The target, the transcription elongation factor GreB: MKTPLVTREGYEKLKQELNYLWREERPEVTKKVTWAASLGDRSENADYQYNKKRLREIDRRVRYLTKCLENLKIVDYSPQQEGKVFFGAWVEIENDDGVTHRFRIVGYDEIFGRKDYISIDSPMARALLKKEVGDLAVVNTPAGEASWYVNAIEYVKP

The starting design, a 73-residue minibinder: MLSDEELKELLLKEFKKFLKKYVEGDEEEVEVTFEPSAKMFKDMSKEDVTAWLIHNFDAYFIVKKVEEIARNQ

A model of the two together, with the target as the first chain:
């Protein structure tokens, strides 16, 4: 299940991508499809088939981005969040073996572009919510419980 | 014996199957989310992909399945 939240940075990135696809890339790909179609047998024209596929991909992405911009709620930093893990936080965690991880808790729609982002809906993020520096977060895994200490919490401030 | 790149490909193949279930069979949702991530996954190490999967989706079973497949190679 996806929580319909997004960072302001993520929202602007989605908006910029939609504008690029709709106003720039889609028109160019459409011209390429039209030009290739005028050259003969469409079934054996690699440029035609490639650009036709790209056009379908663009249209799928445009539908998705349009829904995102209509339905996602932007969550900005609030001073009440300071010192606690909430949406938008950069969190550093550490286990008993000294292994550290640092990631940002963001919306589901933002994680597929950044390796250092995790979704607010993730088991890790759920275990971290409302924790403070020095608190223990426990994640139940198929391999057993994984325990993580919260080392640091940082927010992007306007 | 599989290379790190071959292991990463197996991880992503199993993840794509998982993601389809996660979005309740909505294949269009998989395509619009998974496909744009191909560049990100290509640039990540096998270890980074593994950590990302575990942290976001608690996907230890994917890792275990890939290890099992690799053992049978």
């Amino acid at each position: 299940m996806k929580t319909p939240l997004v960072t302001r940075e993520g929202y602007e990135k989605l908006k910029q991508e939609l504008n690029y696809l709709w106003r720039e890339e889609r028109p160019e790909v459409t011209k390429k499809v039209t030009w290739a179609a005028s050259l003969g047998d469409r079934s054996e024209n690699a440029d035609y088939q490639y650009n036709k596929k790209r056009l379908r991909e663009i249209d799928r992405r445009v539908r998705y981005l349009t829904k995102c911009l209509e339905n996602l709620k932007i969550v900005d930093y609030s001073p009440q969040q300071e010192g606690k893990v909430f949406f938008g936080a950069w969190v550093e965690i550490e286990n008993d073996d000294g292994v550290t991880h640092r990631f940002r808790i963001v919306g589901y729609d933002e994680i597929f572009g950044r390796k250092d982002y995790i979704s607010i809906d993730s088991p890790m993020a759920r275990a971290l919510l409302k924790k403070e520096v020095g608190d223990l977060a426990v994640v139940n895994t198929p391999a057993g419980e994984a325990s993580w200490y919260v080392n640091a919490i940082e927010y992007v401030k306007p | 014996m599989l290379s790190d790149e071959e292991l990463k490909e197996l991880l992503l193949k199993e993840f794509k199957k998982f993601l389809k279930k996660y979005v309740e069979g909505d294949e269009e949702e998989v395509e619009v989310t998974f496909e744009p991530s191909a560049k990100m996954f290509k640039d990540m190490s096998k270890e980074d992909v593994t950590a990302w999967l575990i942290h976001n989706f608690d996907a230890y079973f994917i890792v275990k399945k890939v290890e099992e497949i690799a053992r049978n190679q």

The site on GreB included an arginine-rich helix (R60, R61, R63, Y64), a hydrophobic patch (Y108, I111, F112), and a loop carrying K115 that led into a strand (Y117 to S119), with P123 and M124 beyond. All structures and binding effects described here were computed, not measured. Each step made one swap in the parent, the best design up to that point.

## Step 1: M40→S

With M40→S, predicted affinity fell sharply. In the binder's second helix, M40 had rested against target G113, R114 and K115, and the serine variant could not be placed reliably. Serine was probably too short and polar to cover that loop.

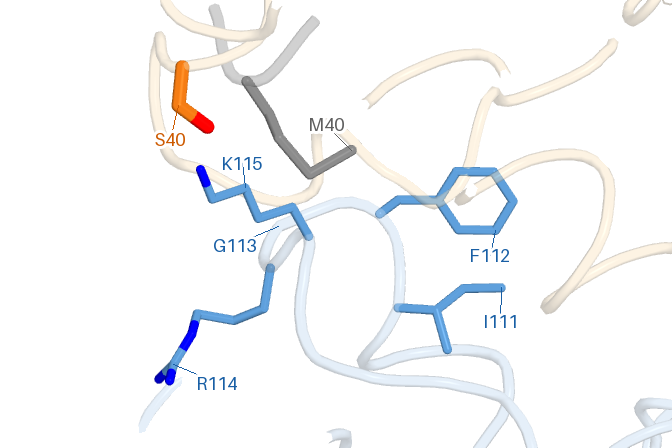
M40→S overlaid on the parent's pose, with the old side chain gray, the new one orange and target I111 to K115 blue. Dashes in these pictures mark polar contacts in a single prediction; the description keeps to bonds found in a majority of the models.

## Step 2: L19→V

L19→V made the modelled interaction much weaker. The leucine had reached from the binder's first helix to target F112, and no convincing complex emerged with valine. Although still hydrophobic, valine is shorter and less suited to helices, and either could have mattered.

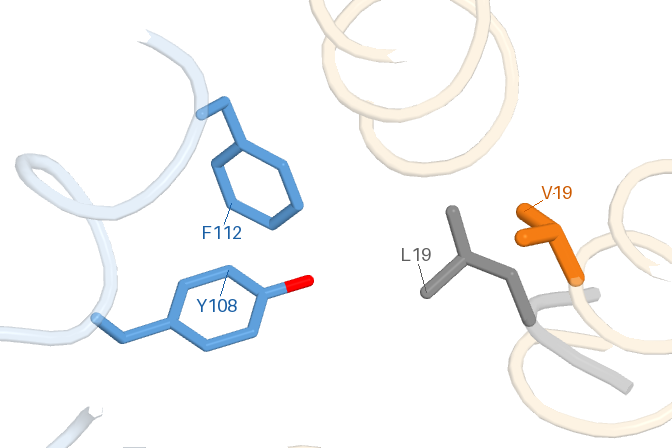
L19→V beside target Y108 and F112.

## Step 3: E28→Q

Predicted binding was reduced by E28→Q. This second-helix position still lay against target R60 but lost its salt bridge to R63, while binder H55 lost contact with target M124. Glutamine is about the size of glutamate, which suggests that the charge was what counted.

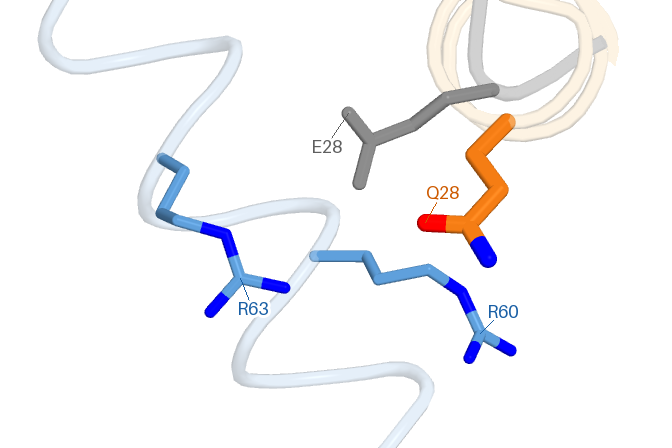
E28→Q with target R60 and R63.

## Step 4: E29→N

The E29→N variant was predicted to bind more weakly. The glutamate, also in the second helix, had formed a salt bridge with target K2, whereas asparagine only grazed Y64 and Y108. Losing the bridge apparently outweighed any relief from the like charge of nearby target D109.

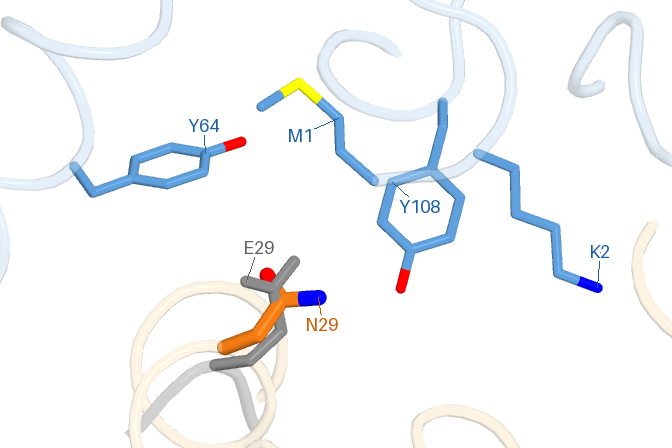
E29→N among target M1, K2, Y64 and Y108.

## Step 5: V32→I

V32→I lowered predicted affinity. The second-helix valine had fitted against target R60 and Y64 and made a backbone hydrogen bond with R61. Isoleucine met E57, R60 and R61 instead, without that bond or the Y64 contact, so its extra bulk may have shifted the fit.

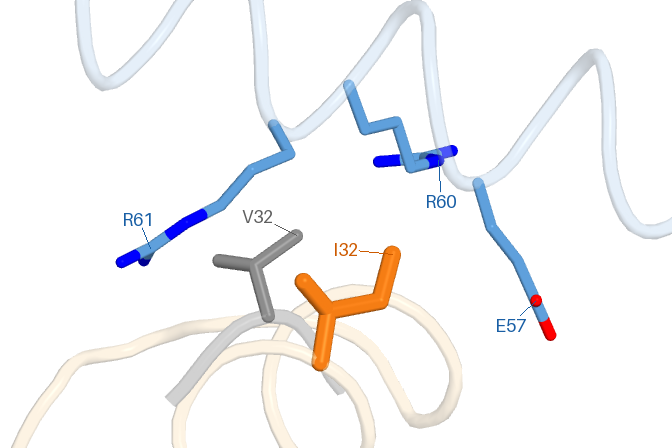
V32→I near target E57, R60 and R61, with the parent overlaid on the new pose.

## Step 6: M40→N

M40→N greatly reduced predicted binding. Where methionine had covered target G113 to K115, asparagine gave no dependable binding geometry. Together with serine, this pointed to a need for a long, nonpolar side chain.

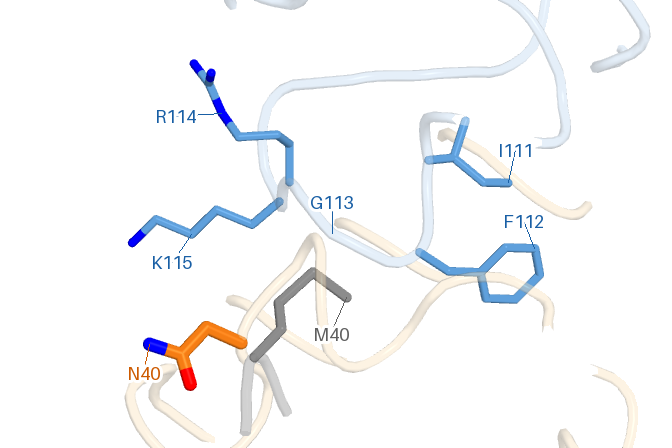
M40→N overlaid on the parent's pose, beside target I111 to K115.

## Step 7: L19→T

Predicted affinity dropped steeply with L19→T. The variant's placement was uncertain, leaving nothing to compare with leucine's contact on target F112. Threonine shares valine's short, branched shape and may have shared its drawbacks.

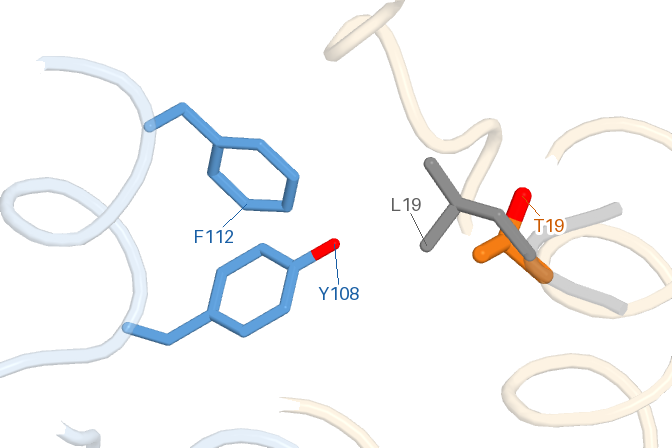
L19→T overlaid on the parent's pose, near target Y108 and F112.

## Step 8: F57→P

After F57→P, the modelled interaction was far weaker. The ring, in the binder's third helix, had pressed against target I111 and F112, and the variant had no reliable docked position. Proline removes that aromatic surface and lacks a backbone NH, so it may also have distorted the helix.

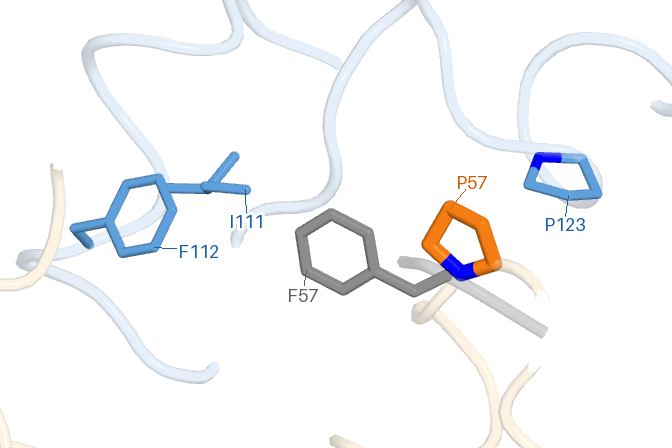
F57→P overlaid on the parent's pose, with target I111, F112 and P123.

## Step 9: W52→V

The W52→V design was predicted to bind much more weakly. From the third helix, tryptophan had spanned target I111, F112 and K115, while valine yielded no trustworthy complex. A small side chain presumably could not bridge the patch and the loop.

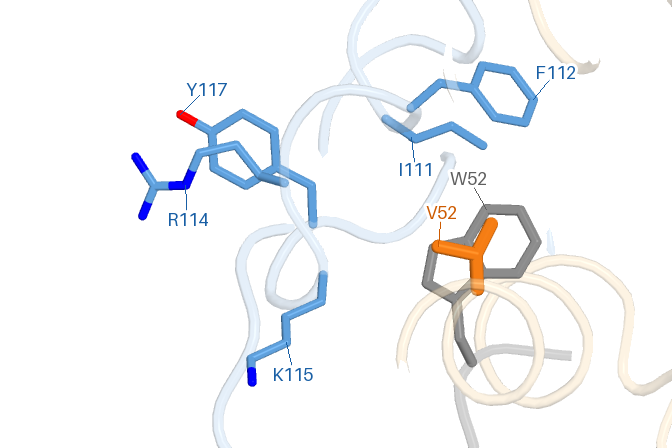
W52→V facing target I111, F112, R114, K115 and Y117.

## Step 10: Y22→V

Y22→V left predicted binding essentially unchanged, and the swap was not kept. Both residues contacted target Y108 from the first helix, so neither tyrosine's ring nor its hydroxyl seemed necessary.

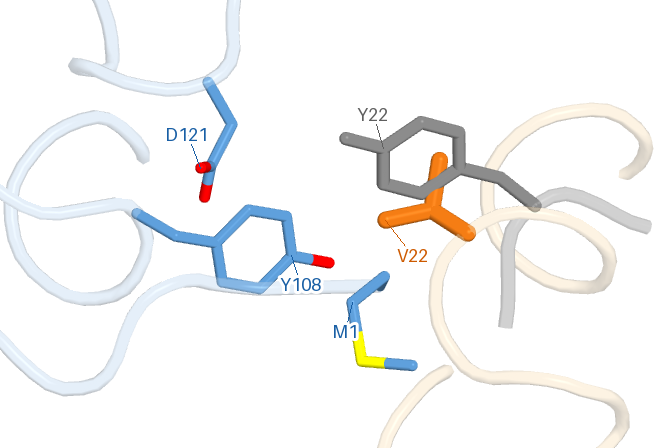
Y22→V with target M1, Y108 and D121.

## Step 11: F15→D

F15→D caused a large fall in predicted affinity. This first-helix phenylalanine had leaned on target F112, and the aspartate variant could not be positioned with confidence. Burying a carboxylate against an aromatic ring would probably cost hydration with little in return.

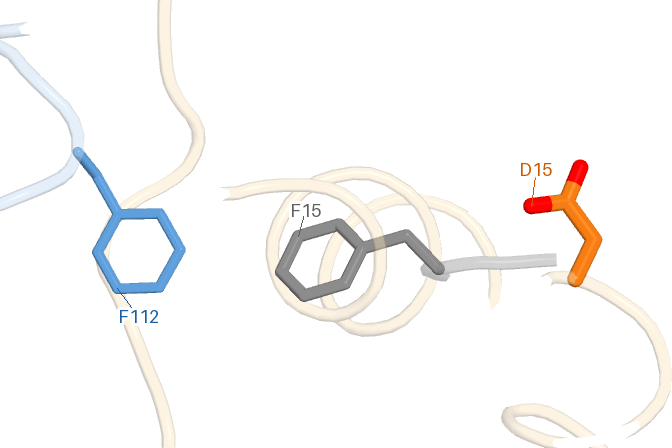
F15→D overlaid on the parent's pose, next to target F112.

## Step 12: H55→N

Predicted affinity stayed about level with H55→N, so the parent was retained. The third-helix histidine had contacted target H101 and M124, while asparagine merely brushed S122, P123 and M124. Binder F57 gained contact with target Y108, and binder N56 lost its hydrogen bond to the target's Y117 backbone. These changes may have balanced out.

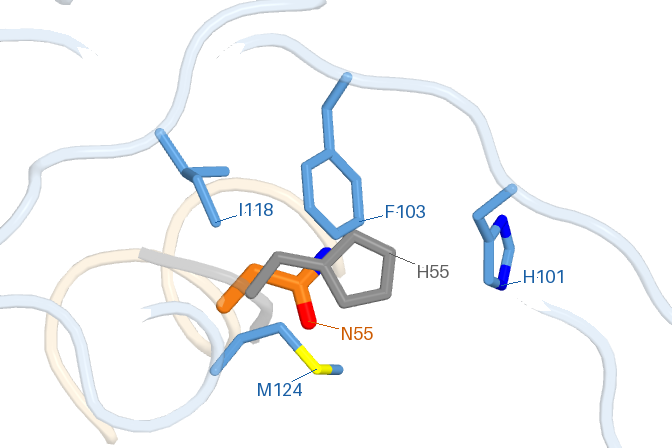
H55→N among target H101, F103, I118 and M124.

## Step 13: P36→A

P36→A made the modelled interaction much stronger, and this design became the parent. In the second helix, proline had scarcely reached target R61, but alanine sat against F112. Binder E35 gained contact with target E57 and a salt bridge to R60, and binder D48 settled against target K115.

Binder V32 gave up its hydrogen bond with target R61, and binder M40 and H55 lost contact with target G113 and M124, respectively. Alanine restores a backbone NH and favors helices, so a more regular helix plausibly seated the whole face better despite those losses.

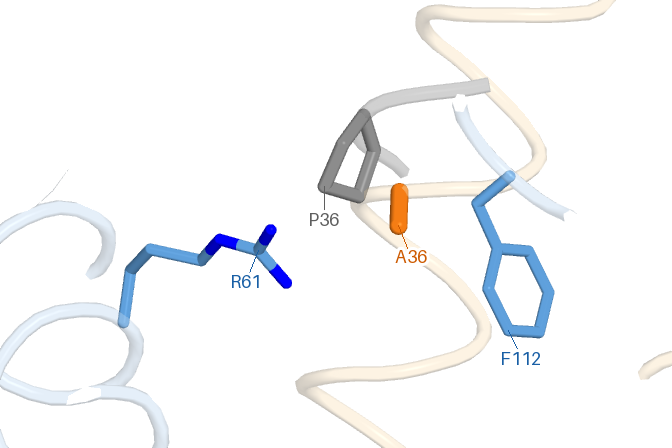
P36→A with target R61 and F112.

## Step 14: V32→K

On the new parent, V32→K sharply reduced predicted binding. Lysine kept valine's contact with target Y64, lost the one with R60, and brought a positive charge near K2. Binder E31 and E35 also lost their packing against target R60 and E57, respectively, though binder H55 gained target F103. Repulsion probably compounded the size problem suggested by isoleucine.

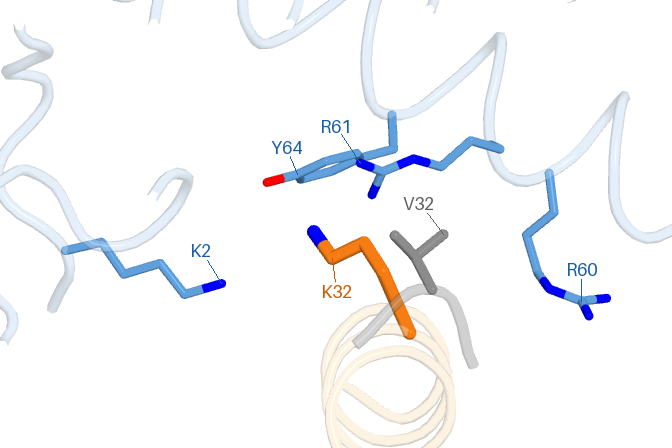
V32→K amid target K2, R60, R61 and Y64.

## Step 15: L19→E

Predicted affinity fell with L19→E. In this parent the leucine only skimmed target Y108, as did glutamate. Elsewhere, binder E29, V32 and S37 gained contacts and E35 lost one, which did not clearly explain the result. Leucine may also have supported the binder's own fold.

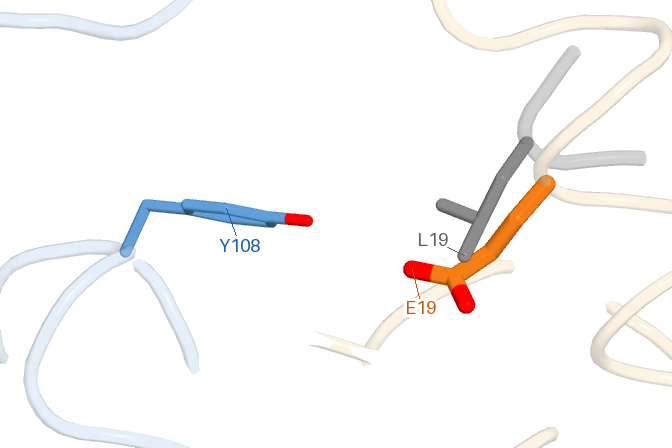
L19→E beside target Y108.

## Step 16: F57→R

The F57→R variant was predicted to bind far more weakly. The parent's phenylalanine lay against target Y108 and I111, and arginine left the complex poorly defined. As with proline, losing an aromatic ring on this nonpolar patch was a likely cause.

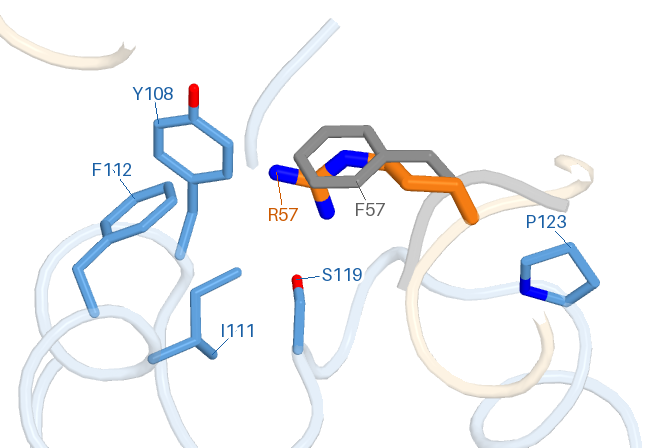
F57→R with target Y108, I111, F112, S119 and P123.

## Step 17: H55→L

H55→L improved predicted binding and was carried forward. The parent's histidine had touched target H101, whereas leucine nestled against I118 and M124. Since polar asparagine had brought no gain in the earlier parent, the benefit probably came from matching these nonpolar side chains.

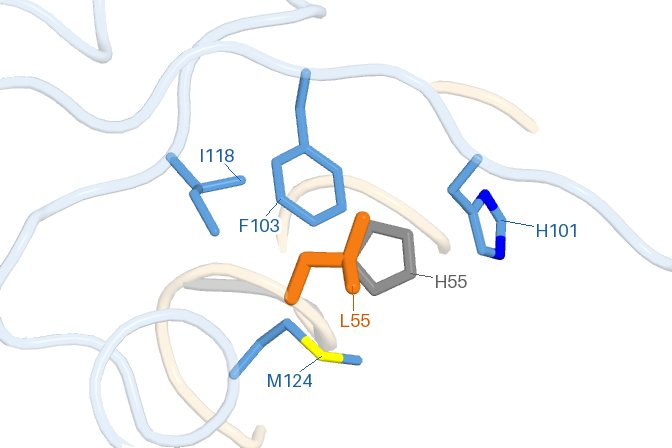
H55→L among target H101, F103, I118 and M124.

## What GreB wants from a binder

The best design carried P36→A/H55→L and was predicted to bind much more tightly than the start: MLSDEELKELLLKEFKKFLKKYVEGDEEEVEVTFEASAKMFKDMSKEDVTAWLILNFDAYFIVKKVEEIARNQ

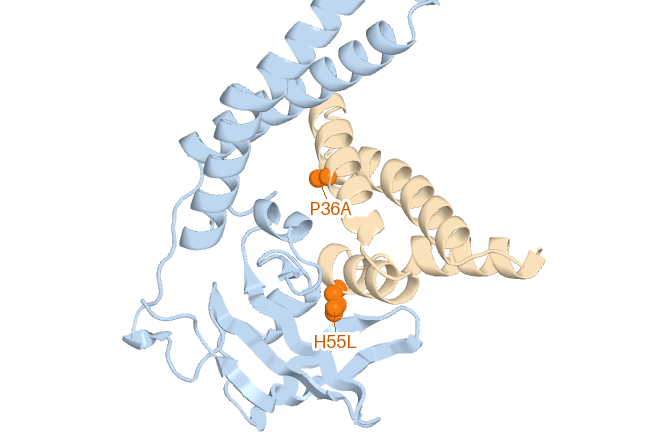
The final complex, with GreB pale blue, the binder pale orange and the P36→A/H55→L side chains as orange spheres.

The predictions favored large hydrophobic side chains over the target's Y108, I111, F112 and adjoining loop: aromatics at binder positions 52 and 57, and methionine at 40. They also favored keeping binder F15 and L19, though neither was a main contact in the final complex. The gains came from a helix-friendly alanine at 36, facing target F112, and a nonpolar leucine at 55, facing target I118 and M124. Binder position 22 tolerated valine.

Around this core, the models preferred acids at binder positions 28 and 29, paired with target R63 and K2, and a compact valine at 32. Binder E35 and D48 made further salt bridges, and binder N56 hydrogen-bonded to the backbone of target Y117 and S119, but these positions were never varied. The predictions argued against proline at binder positions 36 or 57, bulk or positive charge at 32, neutralizing 28 or 29, and trading the large hydrophobic residues at 15, 19, 40, 52 and 57 for smaller, polar or charged ones.